# Substitutions in a nanobody against an Anaerolineae DUF6916 domain-containing protein

Target, a DUF6916 domain-containing protein from Anaerolineae (possibly a single domain): MDTLDQLEMADFAGHLNESFAVQLTDGDAYALELIEVSELSRPPDQPGRQPFALIFRNARTDAYLAQATHLLTHEDLGSLSLFLVPLGPQQDGMHYEALFT

Starting nanobody, numbered sequentially like the target: QVKLQQSGGGLVQPGGSLRLSCAASESTYGIYFGGWYRQAPGNQRELVATINRYGRTFYADSVKGRFTISRDNAKNTVYLQMNNLEPGDTAVYYCNLHAGVDDDIFEPYWGQGTQVTVSS

Structure prediction before any mutation:
């Protein structure tokens, strides 16, 4: 949990197109594919981690994650509590954004 | 269970206007996304317009500048204002609302459809 402040863009870049499992309250399976890792602008003269964004995707059309903090698990990265923002339905499914700032 | 009620529609002459409404009656977590689709006989259902929870909109090229999608969050309602209607706008119009059902998820819901007919 406190490791979110230590994670860098490079920790995710090697896991593009890999699946992250989401823990739902009623135990249903929901998976997110990491489809984009991108650098964000940093304010001038502000030291610290380079901000970045993750874009996740799920192809389901019958249920979507609410905008909230969700528990994600990944085989190599372990458990991550990420605030996910649904960006809207796309041709390939629903996209979700997580910001690391 | 979320239920959608569509209203509006009907027969109008070319150049006329109609306003469609779509209300969700039992959503406890509000509307995340709203959309309008249409289907003319013999055609596939096509997207007309969408609006997200922050008010960002998208329009099909065929309706851009003539149709306006909007939302009233207090009423859980999405609207489609249709101006300068043309015979090619004749179709059954369906609303699609993506509404929250619990803290973790939201789901798509479809309205029953309403006929819009544009003829001289």

All structures and changes in binding described here are computational predictions, not laboratory measurements.

## Round 1: phenylalanine 106 to leucine

Leucine at this CDR3 position reduces predicted binding relative to the starting design, the first reference. Phe106 makes a backbone hydrogen bond with target Tyr64 and packs against Tyr64, Leu65, Ala66, Pro86 and Met94. Leucine may cover this hydrophobic patch less well, but the variant cannot be placed reliably, and it is dropped.

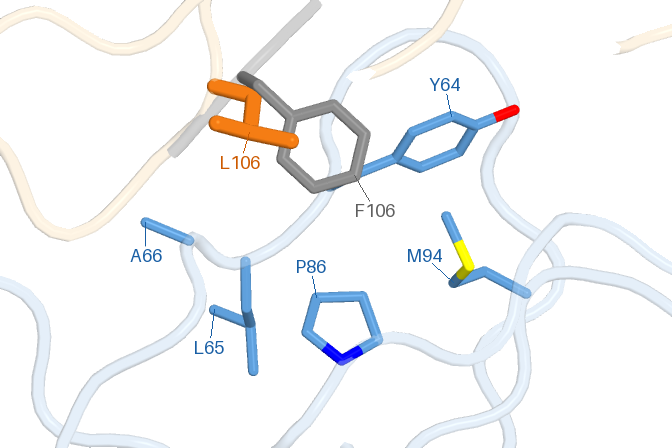
Phenylalanine 106 to leucine near target Tyr64, Pro86 and Met94, with the old side chain gray, the new one orange and target residues blue. Only one of the repeated predictions is pictured each time, with dashes for its possible hydrogen bonds; a bond that most other predictions lack is treated as absent in the text.

## Round 2: tyrosine 32 to tryptophan, proline 108 to phenylalanine

This pair is predicted to destabilize the complex severely. In the reference, Tyr32 of CDR1 rests on target Ala66 and Pro86, and Pro108 of CDR3 on Thr61, Asp62 and Tyr64. Both replacements add bulk, but without a dependable pose neither can be singled out.

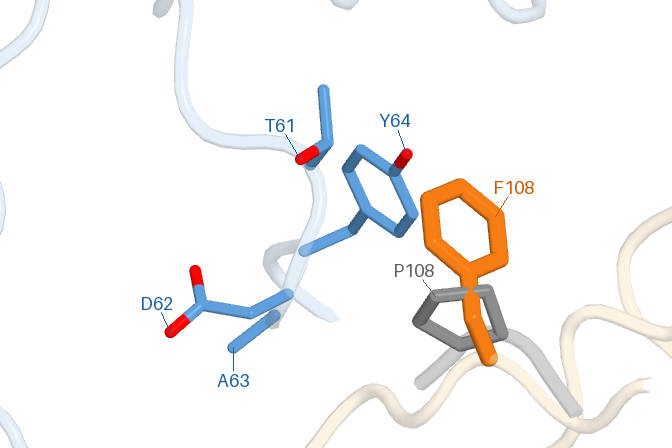
Proline 108 to phenylalanine, overlaid on the reference pose beside target residues Thr61 to Tyr64.

## Round 3: phenylalanine 33 to leucine, glutamate 107 to arginine

Computed binding goes down with these two substitutions. Phe33 in CDR1 lies along the target from Pro86 to Pro89, and Glu107 in CDR3 touches Ala63. Either the lost ring or the reversed charge could matter, and the variant's position is too uncertain to tell. The reference stands.

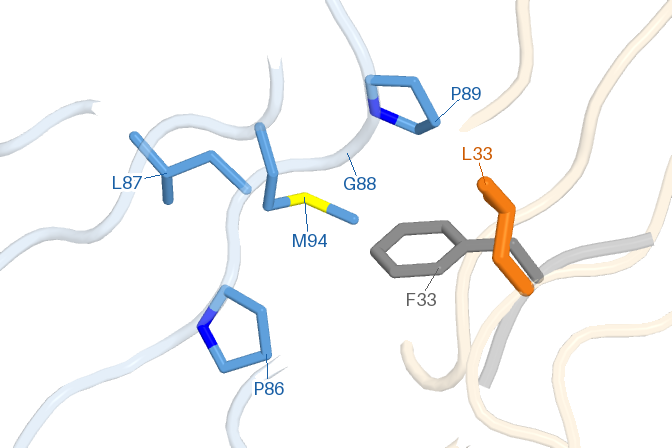
Phenylalanine 33 to leucine beside target Pro86, Leu87, Gly88 and Pro89.

## Round 4: tyrosine 54 to asparagine

Asparagine at this CDR2 position improves predicted binding, and the variant becomes the reference. Tyr54 forms a hydrogen bond with target Gln67, whereas the shorter Asn54 has no persistent partner. The bond appears dispensable, although the contacts do not explain the gain.

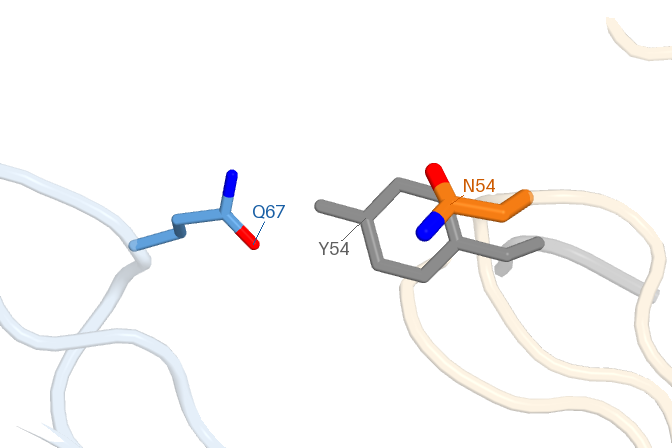
Tyrosine 54 to asparagine near target Gln67.

## Round 5: proline 108 to isoleucine

The isoleucine substitution is computed to be strongly unfavorable and is not retained. Binder Pro108 sits against target Asp62 and Tyr64, while the variant has no reliable binding mode. Removing proline frees a backbone NH and loosens the loop, which may not suit the surrounding CDR3 sequence.

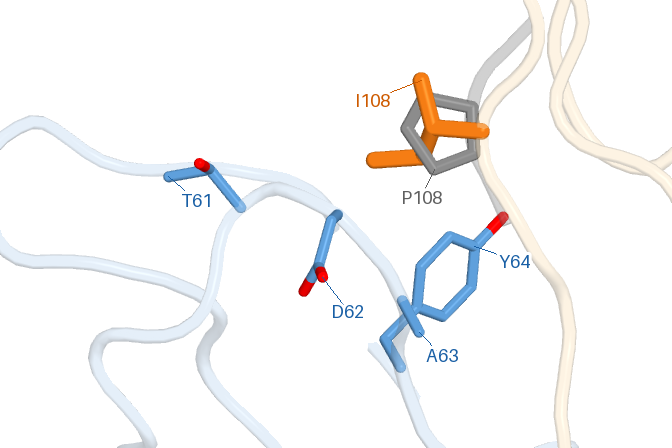
Proline 108 to isoleucine next to target Asp62 and Tyr64.

## Round 6: aspartate 103 to glycine, phenylalanine 106 to valine, proline 108 to isoleucine

Together, these CDR3 substitutions are predicted to stabilize the complex, and all three enter the reference. Asp103 only grazes target Ala66 and Ala68, and Gly103 makes no lasting contact. Val106 keeps the backbone bond to Tyr64 and the packing on Tyr64 and Ala66, but gives up Leu65, Pro86 and Met94. Ile108 preserves proline's packing and adds a backbone hydrogen bond with target Asp62.

The nanobody also shifts. Its His98 gains a hydrogen bond to target Tyr64 and its Ile105 reaches Tyr30, while its Tyr32 leaves Gln67 and Pro86 and its Asp102 approaches the like-charged Asp26. Since Ile108 alone is computed to be unfavorable, its effect seems to depend on the accompanying substitutions.

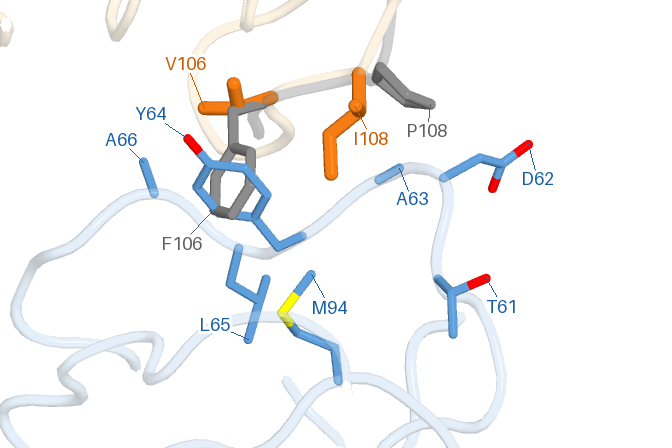
Phenylalanine 106 to valine and proline 108 to isoleucine along target residues Thr61 to Ala66.

## Round 7: tyrosine 32 to tryptophan, aspartate 104 to tryptophan

With two tryptophans, computed binding falls sharply, so the reference is kept. Binder Trp32 touches target Ala66 just as tyrosine does. In CDR3, Asp104 packs on target Leu24 and Thr25 and hydrogen-bonds to both the side chain and backbone of Thr25. Trp104 loses all of these, retaining the backbone bond to Ala66 and leaning on His70. That loss is a plausible cause, though Trp32 may contribute.

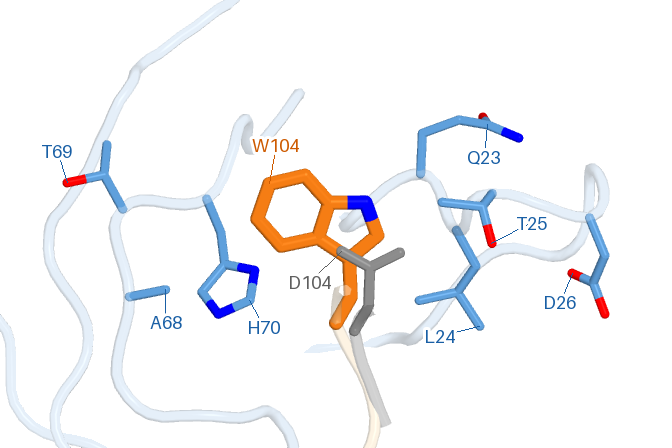
Aspartate 104 to tryptophan among target Leu24, Thr25 and His70.

## Round 8: tyrosine 32 to methionine, valine 106 to phenylalanine, isoleucine 108 to phenylalanine

Predicted binding is greatly reduced for this combination, which is discarded. The replaced binder residues cover target Ala66, Tyr64 and Asp62, and two of them supply backbone hydrogen bonds. Two rings may crowd this stretch, but no trustworthy pose emerges to confirm it.

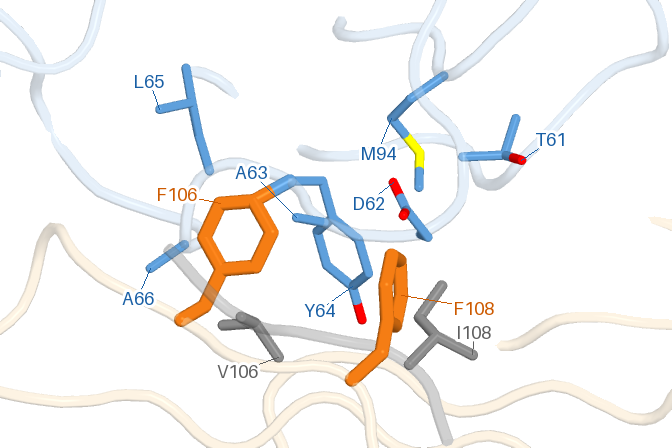
Valine 106 and isoleucine 108, each to phenylalanine, beside target Asp62, Tyr64 and Ala66.

## Round 9: valine 106 to phenylalanine

Restoring phenylalanine alone is predicted to destabilize the complex greatly. Binder Val106 fits against target Tyr64 and Ala66, whereas the variant has no settled placement. As in round 5, Phe106 is paired with Ile108, suggesting that the ring accepted in the starting loop is incompatible with the remodelled one. Valine stays.

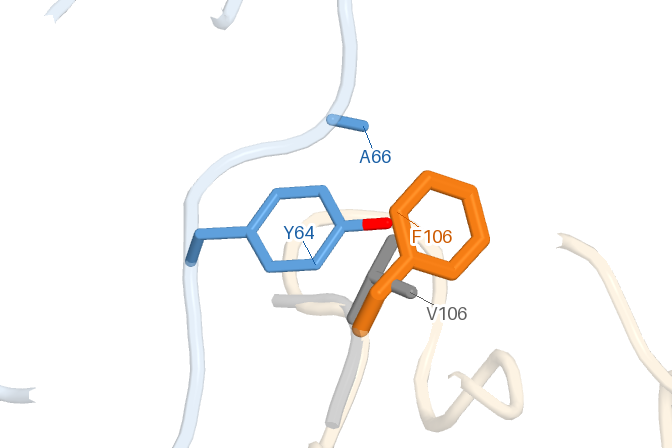
Valine 106 to phenylalanine at target Tyr64 and Ala66.

## Round 10: histidine 98 to leucine

Leucine at this CDR3 position is computed to be highly unfavorable. His98 both packs against target Tyr64 and hydrogen-bonds to it. An aliphatic side chain cannot supply that bond, which may be why the variant lacks a well-defined pose. Histidine is retained.

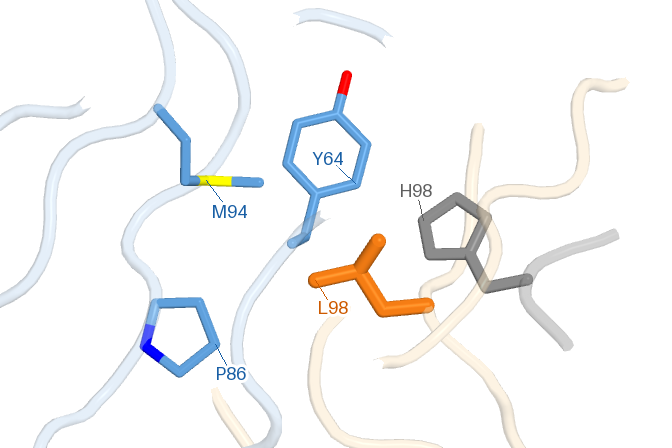
Histidine 98 to leucine near target Tyr64, Pro86 and Met94.

## Round 11: aspartate 104 to glycine

Computed binding goes down when this side chain is removed, and the reference stands. Binder Gly104 holds the backbone bond to target Ala66 but loses the contacts with Leu24 and Thr25. New packing between binder Glu107 and target Ala63 does not compensate. The carboxylate's hydrogen bonds to Thr25 probably help anchor the loop.

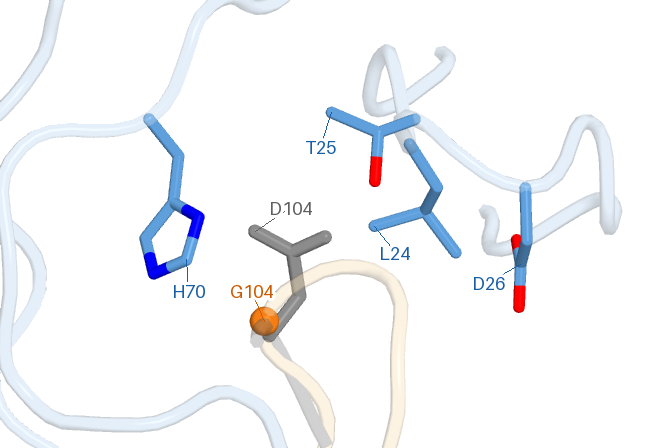
Aspartate 104 to glycine beside target Leu24 and Thr25.

## Round 12: tyrosine 32 to phenylalanine, valine 106 to proline

This pair causes a large drop in predicted binding and is set aside. Both original binder residues touch target Ala66. Phenylalanine removes only a hydroxyl, whereas proline lacks the NH that can serve in backbone pairing with target Tyr64. Proline is thus the likelier cause, but it is not tested alone and the pose is unresolved.

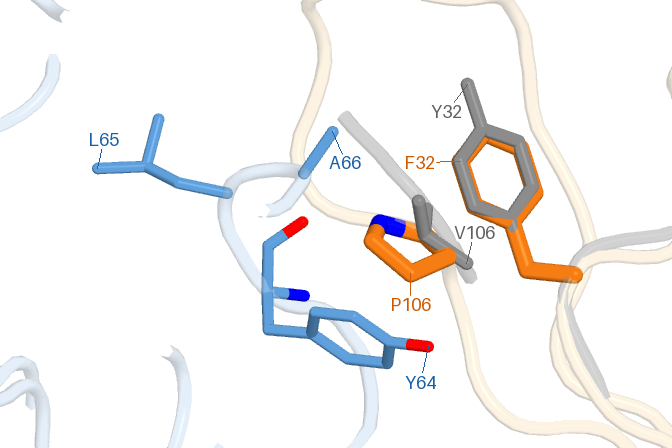
Valine 106 to proline and tyrosine 32 to phenylalanine, overlaid on the reference pose near target Tyr64 and Ala66.

## Round 13: glutamate 107 to tyrosine

Tyrosine is computed to be favorable here and joins the reference. The binder trades a salt bridge between Glu107 and target Arg60 for hydrogen bonds from Tyr107 to Asp26 and Asp28, plus packing on Ala63. Binder Ile105 also reaches Ala63, and binder Asp102 no longer lies close to Asp26. A neutral hydrogen-bond donor seems to suit this acidic loop better than another carboxylate.

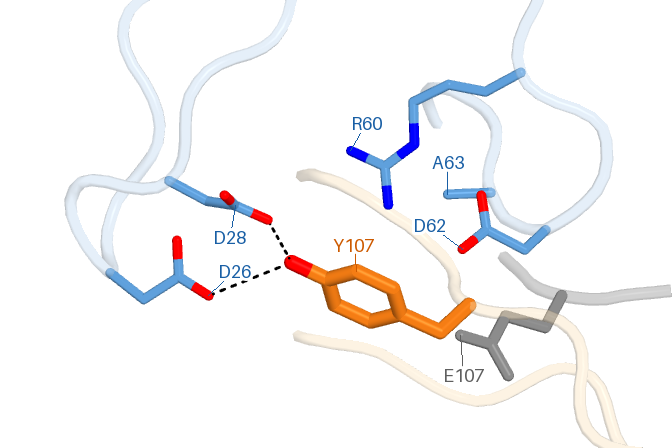
Glutamate 107 to tyrosine among target Asp26, Asp28, Arg60 and Ala63.

## Round 14: glycine 30 to threonine, valine 101 to tyrosine

Computed binding goes up with this pair, and both substitutions are carried forward. Binder position 30, in CDR1, has no consistent target contact before or after. In CDR3, Val101 merely brushes target Thr25, while the longer Tyr101 packs on Thr25 and Asp26. Binder Tyr107 also gains packing on Asp28. Broader coverage of this loop may explain the gain, though an indirect role for Thr30 cannot be excluded.

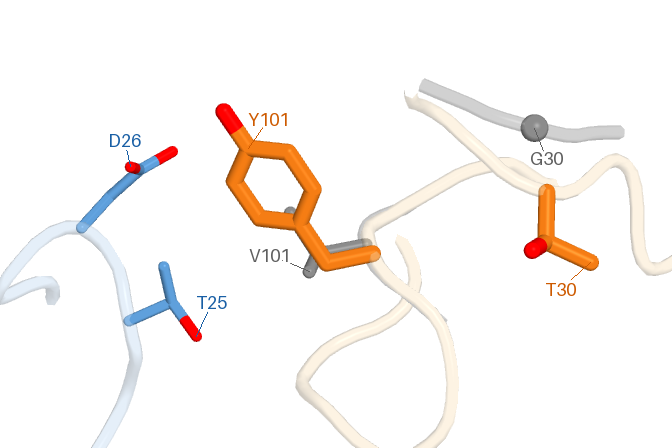
Valine 101 to tyrosine and glycine 30 to threonine, with target Thr25 and Asp26.

## Round 15: isoleucine 108 to serine

Serine reduces predicted binding, so isoleucine remains. Binder Ser108 keeps the backbone bond and packing with target Asp62 but no longer touches Tyr64. The backbone bond apparently needs the support of a nonpolar side chain against that ring.

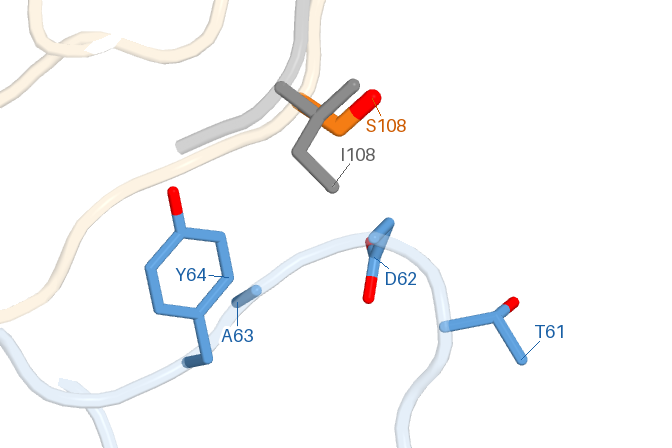
Isoleucine 108 to serine beside target Asp62 and Tyr64.

## Round 16: phenylalanine 33 to valine, aspartate 104 to valine

The two valines are predicted to destabilize the complex and are not adopted. Binder position 33 now lacks a stable target contact with either side chain. Val104 stays backbone-bonded to target Ala66 but exchanges Leu24 and Thr25 for His70. Binder Asp102 picks up a hydrogen bond to Thr25, while binder Tyr32 leaves Ala66. The result resembles round 11, although the two substitutions are not separated.

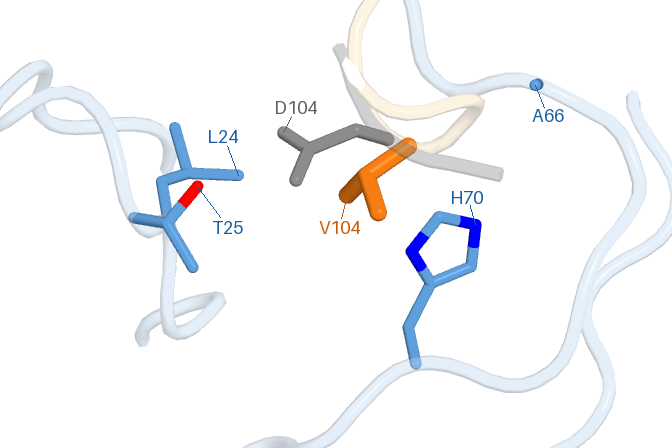
Aspartate 104 to valine among target Leu24, Thr25, Ala66 and His70.

## Round 17: aspartate 104 to methionine

Methionine is computed to be unfavorable, leaving the reference unchanged. Binder Met104 keeps the backbone bond to target Ala66 and packs on Ala68 and His70 instead of Leu24 and Thr25. Binder Tyr32 and Val106 lose Ala66, and Tyr101 loses Thr25. Added hydrophobic contact seems a poor replacement for aspartate's hydrogen bonds.

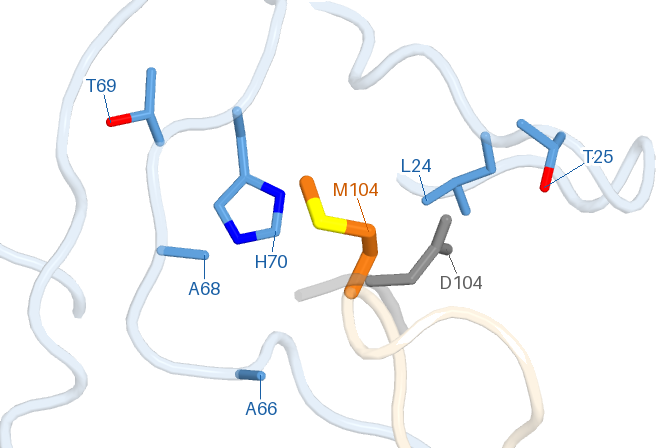
Aspartate 104 to methionine near target Thr25, Ala68 and His70.

## Round 18: isoleucine 105 to leucine, valine 106 to alanine, isoleucine 108 to threonine

Predicted binding drops steeply for this CDR3 triple, which is not kept. In the reference, Ile105 packs on target Leu24, Tyr30 and Ala63, while Val106 and Ile108 both contact Tyr64. Reshaping one side chain and shrinking two may erode this nonpolar surface, but the variant's placement is too uncertain to assign a cause.

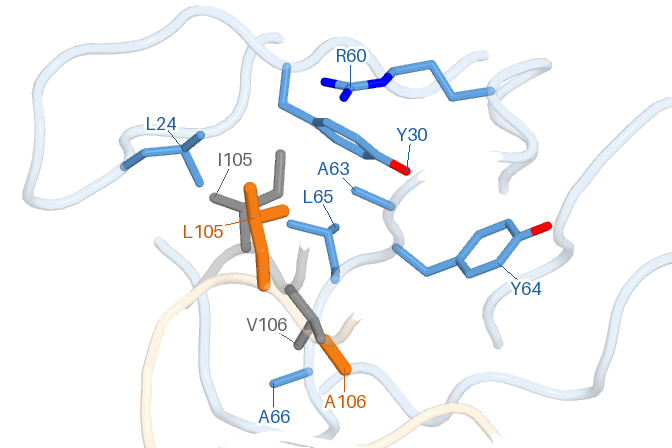
Isoleucine 105 to leucine and valine 106 to alanine near target Leu24, Tyr30, Tyr64 and Ala66.

## Final design and preferences of the target

The best design is the round 14 reference, with a confidently modelled interface and much better predicted binding than the start. It carries Thr30, Asn54, Tyr101, Gly103, Val106, Tyr107 and Ile108.

Final sequence: QVKLQQSGGGLVQPGGSLRLSCAASESTYTIYFGGWYRQAPGNQRELVATINRNGRTFYADSVKGRFTISRDNAKNTVYLQMNNLEPGDTAVYYCNLHAGYDGDIVYIYWGQGTQVTVSS

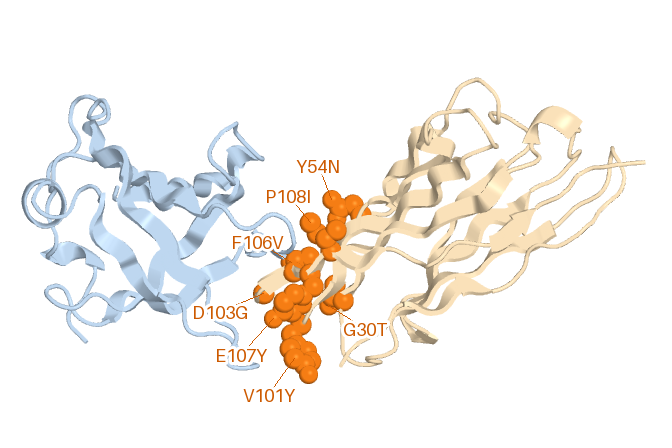
The final complex, with the target pale blue, the binder pale orange and side chains that differ from the start as orange spheres.

The predictions favor an interface carried by CDR3, with binder positions 104, 106 and 108 backbone-bonded to target Ala66, Tyr64 and Asp62. They favor aspartate at 104 to engage Thr25, histidine at 98 to bond with Tyr64, and branched nonpolar side chains at 105, 106 and 108. Tyrosines at 101 and 107 suit the target loop from Thr25 to Asp28, and binder Tyr32 adds a contact with Ala66.

They disfavor replacing Asp104 with glycine or a hydrophobic residue, leucine at 98, serine at 108, and phenylalanine at 106 alongside Ile108. Positions 106 and 108 are best chosen together, since a residue computed to be unfavorable in one loop sequence can belong to a favorable one in another.